Substitutions in a nanobody against a Corynebacterium HMA domain

The target, an HMA domain-containing protein from Corynebacterium: MQKTYTLHGTLNDFSRENLITQVSELPGMQGAELAQSEKASNEWTLEVTGELISDEWIEGTVESAGLVVNEDD

The starting nanobody, numbered sequentially rather than by an antibody scheme: QVQLVESGGGLAKPGGSLRLSCVATGTFFSIIRAGWYRQAPGKDRELVAEIRSDGVAAYADSVKGRFTISRDDAKNAVYLQMSDLKSEDTAVYYCNILALSTTSTTARIRRYWGQGTRVTVSS

Modelled complex:
């Protein structure tokens, strides 16, 4: 199972590594990739792979790092 | 790329000891979490022990007090000291790591598995 989230906000090297580590420690996670947008330095994509992916837990983790999950609806 | 090389398995008698080793090779990475799983014939793979980057370890109830997991980050190695071995410990043991790699724009965590090392405990 794979999901991608678009994130908005600022990360430095430490907070980037901390965020992806915290995401990878959530139950059911098998992998994660956090990439900075080439277009805007305050935009990020978070791709997660796992057996169980909880939007609530992912979004909570992202928000604790000071980022906003962008969902276009 | 990360490759895992497992060693230390083999034949043991009940009450004996074995030490499993897992060495991760690759150009640049850090190990976020590492562990040992085991699979006996006809059974599901189960977690045996896990150790985090801060050194906190967790164990399956069936091995608590008998097995000790440790890590050596300088060697990118993970160890399982098995003591007081029982016949029910017979299985193929798999090393597993969750490894971090980074570039200037990307941080990535991926899970890697070893090919397994067999442990047989019999009288």
């Amino acid at each position: 199972m794979q999901k991608t989230y678009t994130l908005h906000g600022t990360l430095n090297d430490f907070s980037r590594e901390n965020l992806i580590t915290q995401v990878s420690e959530l139950p059911g996670m098998q992998g994660a990739e956090l990439a900075q947008s080439e277009k805007a330095s305050n935009e990020w994509t978070l791709e997660v792979t796992g057996e169980l992916i909880s939007d609530e837990w992912i979004e909570g983790t992202v928000e604790s790092a000071g980022l906003v999950v962008n969902e276009d609806d | 790329q990360v490759q895992l090389v497992e060693s230390g398995g083999g034949l043991a008698k009940p009450g004996g000891s074995l030490r499993l080793s897992c060495v991760a090779t690759g150009t640049f990475f850090s190990i976020i979490r590492a562990g040992w799983y085991r699979q006996a014939p006809g059974k599901d793979r189960e977690l045996v022990a896990e150790i985090r980057s801060d050194g906190v370890a967790a164990y399956a109830d069936s091995v608590k007090g008998r097995f000790t997991i440790s890590r050596d980050d300088a060697k990118n190695a993970v160890y399982l000291q098995m003591s007081d071995l029982k016949s029910e410990d017979t299985a193929v043991y798999y090393c597993n790591i969750l490894a971090l790699s980074t570039t200037s724009t990307t941080a990535r965590i991926r899970r890697y598995w070893g090919q397994g090392t067999r442990v047989t405990v019999s009288s």

All structures and effects described here are unverified predictions from a structural model.

Let's begin with four substitutions in the binder's CDR3 loop: S to P at position 104, A to V at 107, R to Q at 110 and R to F at 111. Together they were predicted to help binding. V107 kept alanine's packing on target R16 and I20 and added E17 and L34. F111 packed against target Q30 and formed a backbone hydrogen bond with it, extending the loop's pairing along the target's strand. P104 and Q110 changed contacts little. All four were carried forward.

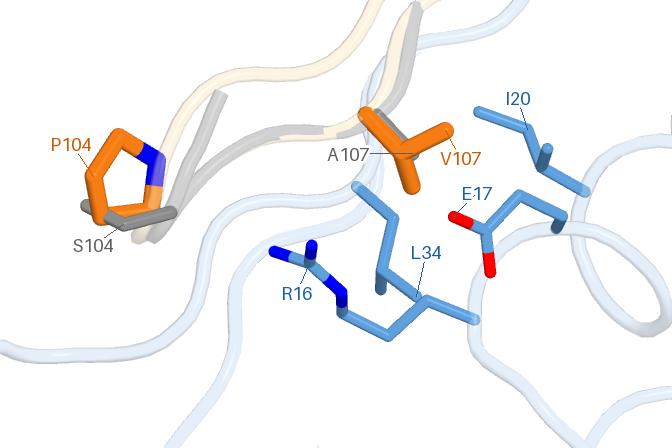
A to V at 107 and S to P at 104, with old side chains gray, new ones orange, and target R16, E17, I20 and L34 blue. Here and below, any dashes link polar atoms that lie close in one sampled model; the text goes by what most predictions agree on, which may be fewer bonds.

With T to S at position 103, T to V at 105 and R to L at 108, the binder was expected to grip far more loosely than the running best. No reliable pose emerged. The original residues had made backbone hydrogen bonds to target R16 and Q36 and a salt bridge to target E33, which leucine could not form.

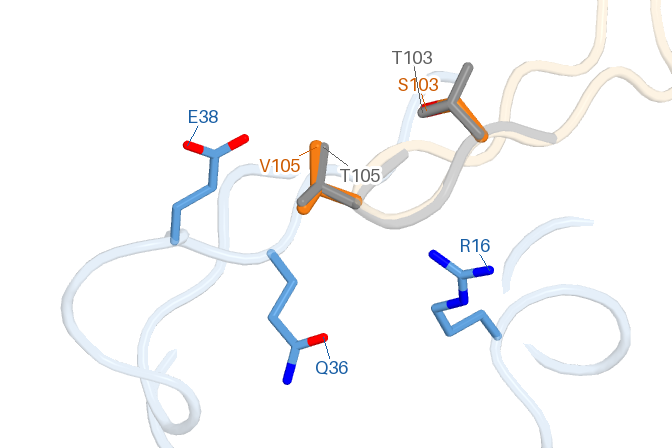
T to V at 105 and T to S at 103, with target R16, Q36 and E38.

The variant with A to T at position 57, L to I at 98 and I to V at 109 was computed to bind more tightly, and became the running best. Neither T57, in CDR2, nor I98 touched the target steadily. V109 retained packing on target I20 and S24 and the backbone bond to A32, but lost packing on T21 and A32. These contacts did not explain the gain.

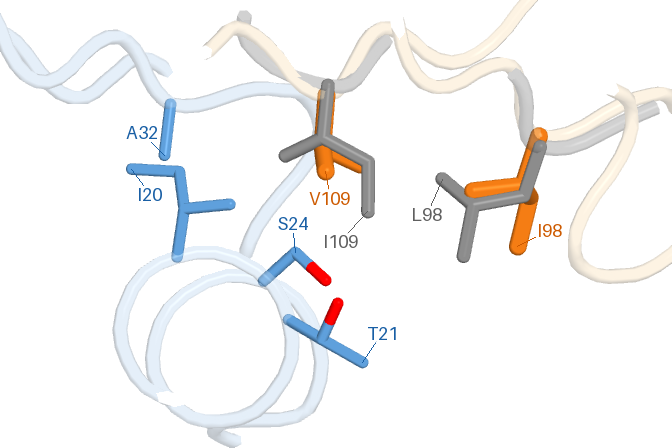
I to V at 109 and L to I at 98, with target I20, T21, S24 and A32.

Modeling suggested that, upon P to L at position 104, V to P at 107, R to N at 108 and F to V at 111, the binder lost much of its affinity. It could not be placed with confidence. Proline lacks an amide hydrogen, so it may have disrupted the backbone pairing of position 107 with target L34.

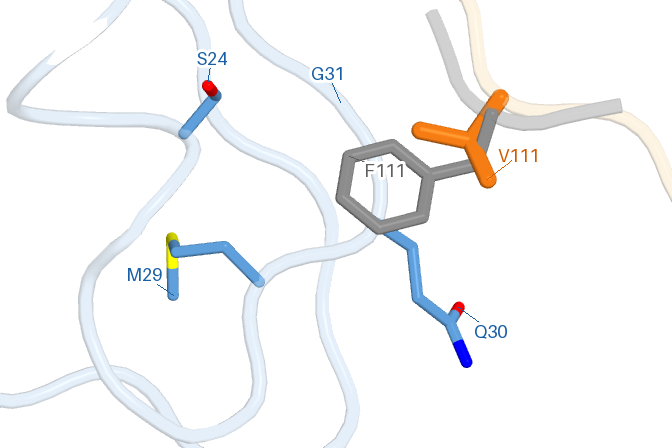
F to V at 111, laid onto the earlier pose, with target S24, M29, Q30 and G31.

The model suggested that T to Y at position 105, Q to N at 110 and F to L at 111 left affinity lower than before. Y105 preserved threonine's contacts with target Q36 and E38, and N110 gave up only glancing ones. L111 lost phenylalanine's packing on target M29 and Q30 and its backbone bond, the likeliest cost.

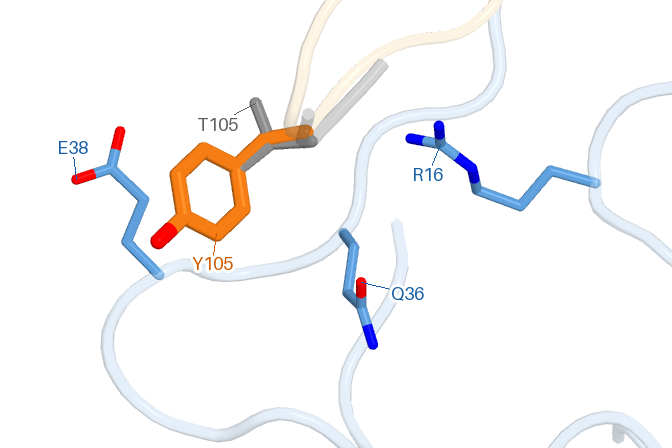
T to Y at 105, with target R16, Q36 and E38.

Consider L to N at position 100, T to E at 103, T to K at 105 and V to E at 107. They were predicted to hurt binding. In a different pose, E107 formed a salt bridge with target R16 and paired with Q36 instead of L34. Positions 103 and 105 lost steady contact, and N100 lost leucine's packing on target E17. One new charge pair apparently could not compensate.

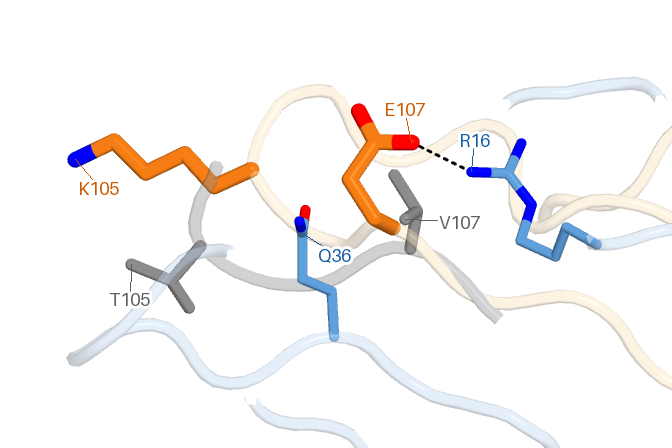
V to E at 107 and T to K at 105, with the old binder laid onto the new pose, beside target R16 and Q36.

Given P to Y at position 104 and F to H at 111, the binder was expected to grip about as tightly as the running best, which stayed in place. Y104 kept the bond to target R16, which used the binder's backbone. H111 stayed paired with target Q30 and traded packing on M29 for a hydrogen bond to the S24 backbone, perhaps an even exchange.

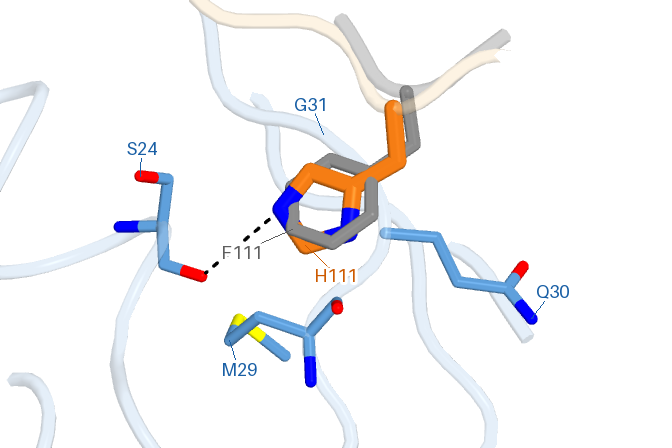
F to H at 111, with target S24, M29, Q30 and G31.

The variant carrying T to Q at position 105, T to E at 106 and V to K at 107 was computed to bind less tightly. The pose shifted, and backbone bonds to target Q36 and L34 disappeared. E106 lost threonine's packing on target E33 and A35, while K107 only grazed the surface. Each new charge may have been repelled, by target E33 and R16 respectively.

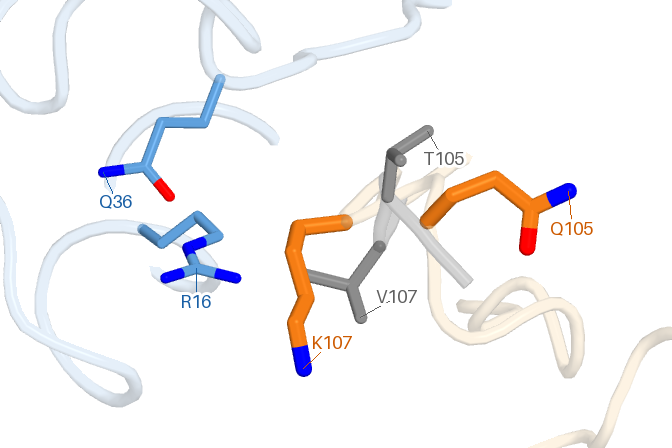
V to K at 107 and T to Q at 105, with the old binder laid onto the new pose, beside target R16 and Q36.

After V to T at position 107, R to G at 108 and F to Y at 111, modeled affinity fell sharply. T107, valine's shape but more polar, stopped packing on target R16 and L34. G108 had no side chain to lay against target E33. Y111 hydrogen-bonded to the target's S24 backbone but lost the pairing with Q30.

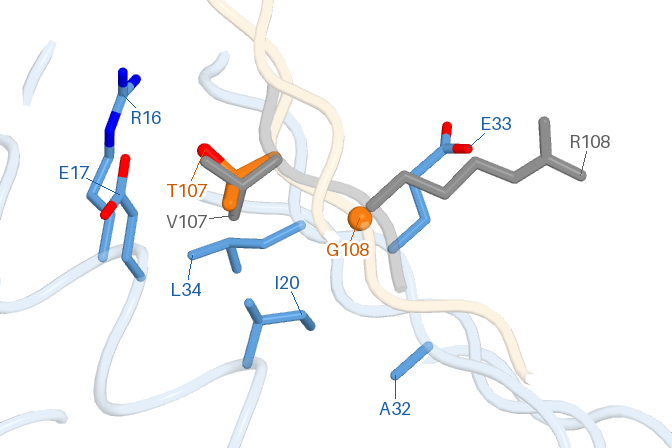
V to T at 107 and R to G at 108, with target R16, E17, I20, A32, E33 and L34.

The model suggested that L to R at position 100, T to I at 103, P to E at 104 and T to S at 106 left affinity far lower. These positions had contacted target E17, R16, E33 and A35. Without a trustworthy pose, the cause stayed unclear.

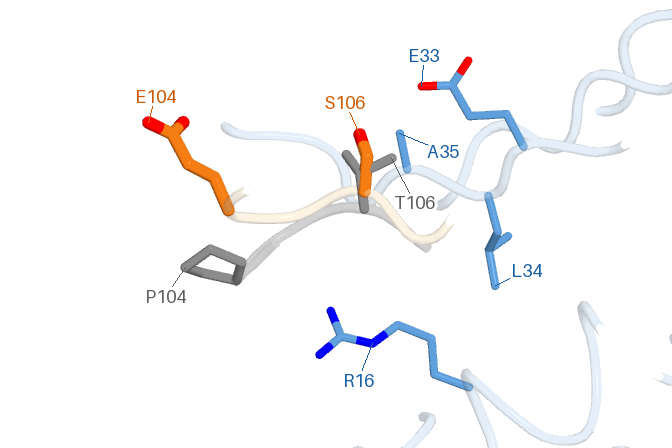
T to S at 106 and P to E at 104, with target R16, E33, L34 and A35.

Now take S to F at position 101 and T to V at 102. They were predicted to help binding, and both joined the running best. V102 packed on target E17, which threonine had only brushed, plausibly because a methyl suits glutamate's carbon stem better than a hydroxyl does. Position 101 still made no steady contact. Elsewhere, binder R52 gained a salt bridge with target E25, and F111 packed on target S24.

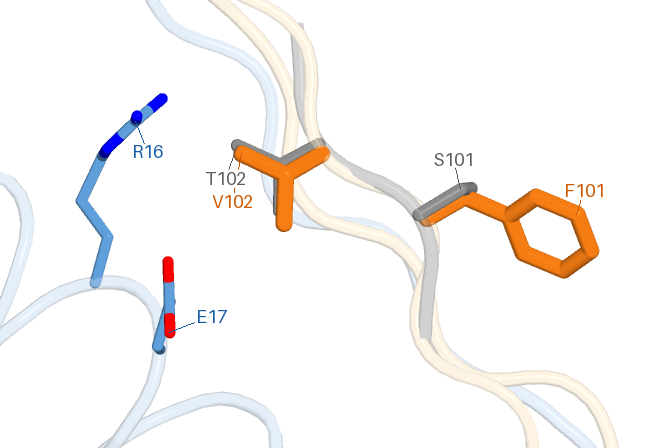
T to V at 102 and S to F at 101, with target R16 and E17.

Once V to S at position 107, Q to H at 110 and F to H at 111 were made, the predicted grip was far looser. S107 kept its backbone bond but lost packing on target I20 and L34, probably being too small and polar. H110 lost a hydrogen bond glutamine had been making to the target's Q30 backbone. H111 gave up target M29, and binder R52 lost its salt bridge.

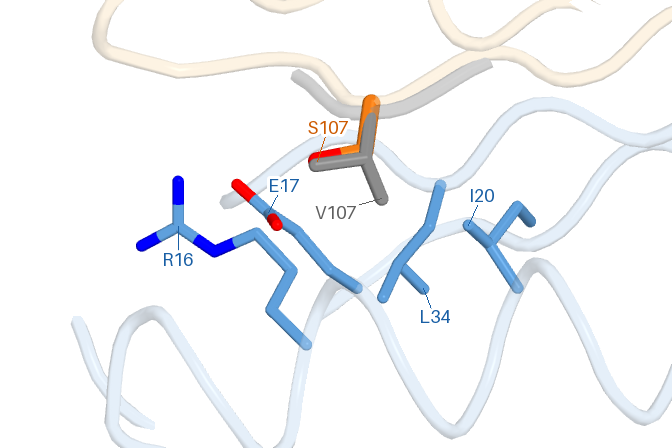
V to S at 107, with target R16, E17, I20 and L34.

The variant with T to W at position 106 and V to Y at 107 was computed to bind far less tightly. W106 packed on target A35 instead of E33. Y107 reached target E17 but stopped packing on L34, and binder P104 lost its bond to target R16. The large rings may have pushed the loop out of place.

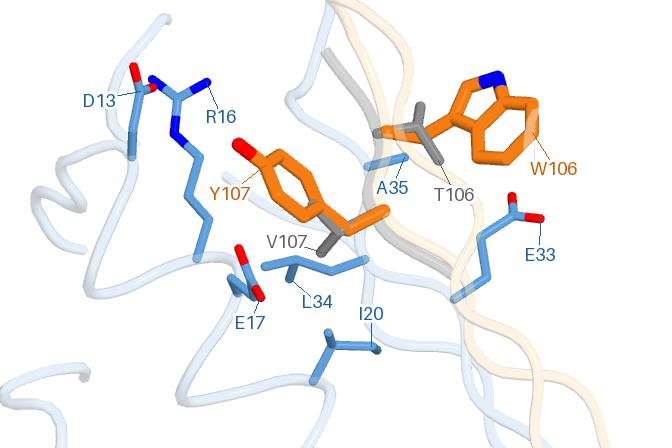
V to Y at 107 and T to W at 106, with target R16, E17, I20, E33, L34 and A35.

Modeling suggested that, upon I to V at position 32, V to P at 102, R to G at 108 and F to G at 111, the binder lost considerable affinity. V32, in CDR1, only skimmed target T21, where isoleucine had packed, and contact with target E17 and E33 faded. G111 kept its backbone bond to target Q30 but packed on nothing. Binder R33 also lost a salt bridge with target E25. Backbone pairing alone seemed insufficient.

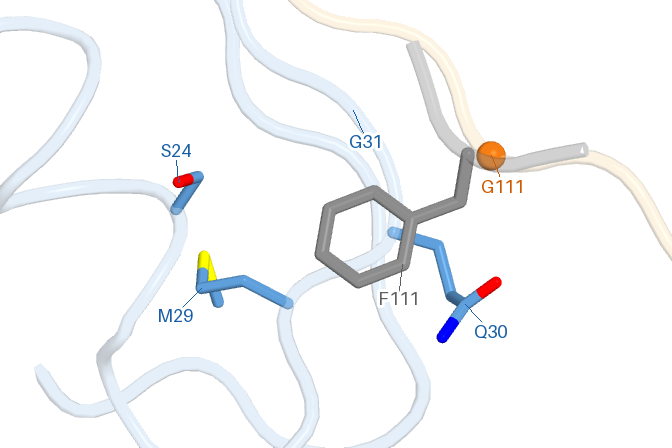
F to G at 111, with target S24, M29, Q30 and G31.

In the model, I to R at position 32, R to S at 33, T to V at 103 and F to R at 111 left affinity far lower. R32 hydrogen-bonded to target T21, and R111 to the target's S24 and M29 backbone, in place of packing. S33 lost arginine's bonds to target S24 and E25, and positions 103 and 104 both released target R16. The new polar contacts apparently fell short of those lost.

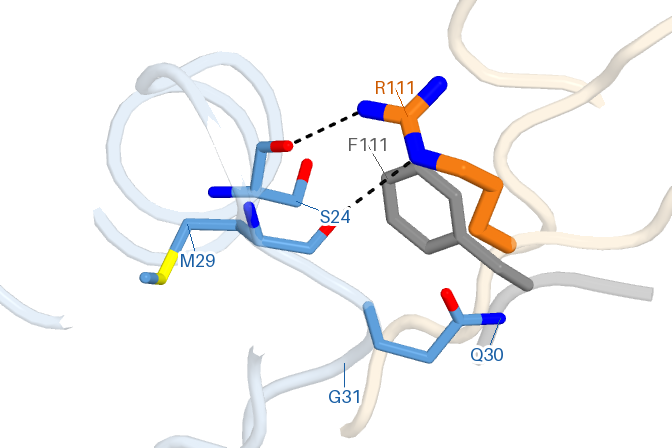
F to R at 111, with target S24, M29, Q30 and G31.

Let's turn to I to T at position 32 and F to Y at 111. They were predicted to hurt binding badly. The shorter, polar T32 lost hold of target T21. Y111 exchanged packing on target M29 for a hydrogen bond to the S24 backbone, and binder R52 lost its salt bridge with target E25. Either substitution could have been responsible.

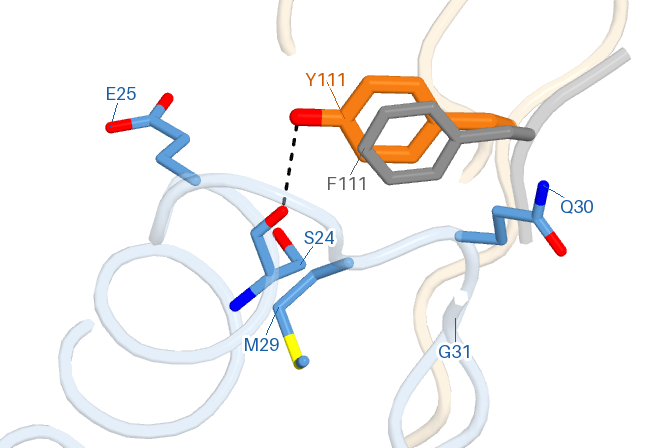
F to Y at 111, with target S24, E25, M29, Q30 and G31.

With P to S at position 104, T to S at 106, V to I at 109 and Q to Y at 110, the binder was expected to grip far more loosely. S104 still bonded to target R16, but S106 moved from target E33 to A35, I109 stopped packing on target A32, and Y110 lost the bond to target Q30. Binder I32 also left target T21. Several small losses may have added up.

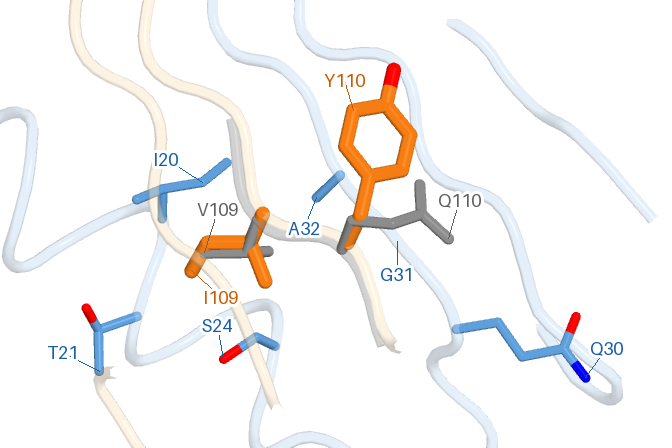
V to I at 109 and Q to Y at 110, with target I20, T21, S24, Q30, G31 and A32.

The variant with V to T at position 102 and F to H at 111 was computed to bind less tightly. T102 again only brushed target E17, H111 lost packing on target S24 and M29, and binder R52 lost its salt bridge. Since H111 had been tolerated alongside Y104, losing valine may have mattered, though this step did not isolate it.

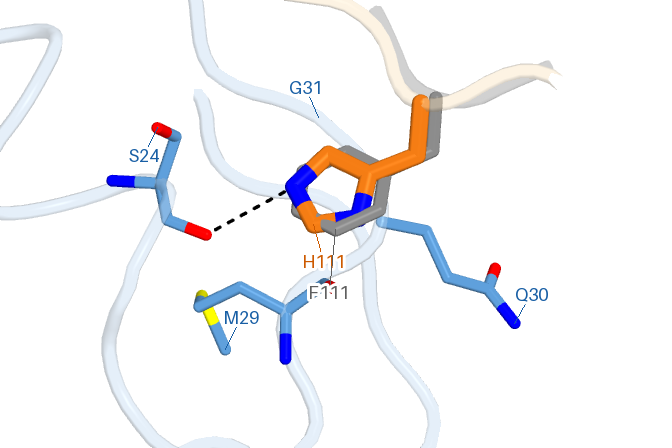
F to H at 111, with target S24, M29, Q30 and G31.

The best design overall combined the substitutions of the first, third and eleventh steps. It was predicted to bind far better than the start, with a moderately confident interface.

Its sequence: QVQLVESGGGLAKPGGSLRLSCVATGTFFSIIRAGWYRQAPGKDRELVAEIRSDGVTAYADSVKGRFTISRDDAKNAVYLQMSDLKSEDTAVYYCNIIALFVTPTTVRVQFYWGQGTRVTVSS

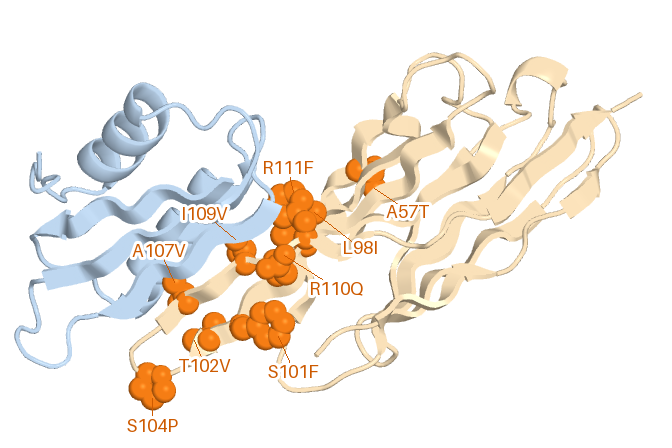
The final complex, with the target pale blue, the binder pale orange and side chains that differ from the start as orange spheres.

For this target, the predictions favored a CDR3 running along the target's strand, with binder positions 105, 107, 109 and 111 pairing by backbone with target Q36, L34, A32 and Q30. They favored compact hydrophobic side chains facing the helix: valines at 107 and 109 against target I20, L100 and V102 against target E17, and I32 against target T21. Phenylalanine suited 111, over target S24, M29 and Q30, although histidine was tolerated once.

The favored polar contacts joined binder R33 and R52 to target E25, the backbone at 103 and 104 to target R16, and Q110 to the target's Q30 backbone, while T106 and R108 lay against target E33. The predictions argued against charged, polar, bulky or proline residues at 107, replacing I32 or R108, and small or aliphatic side chains at 111. Because substitutions always came in groups, each of these preferences remains an inference.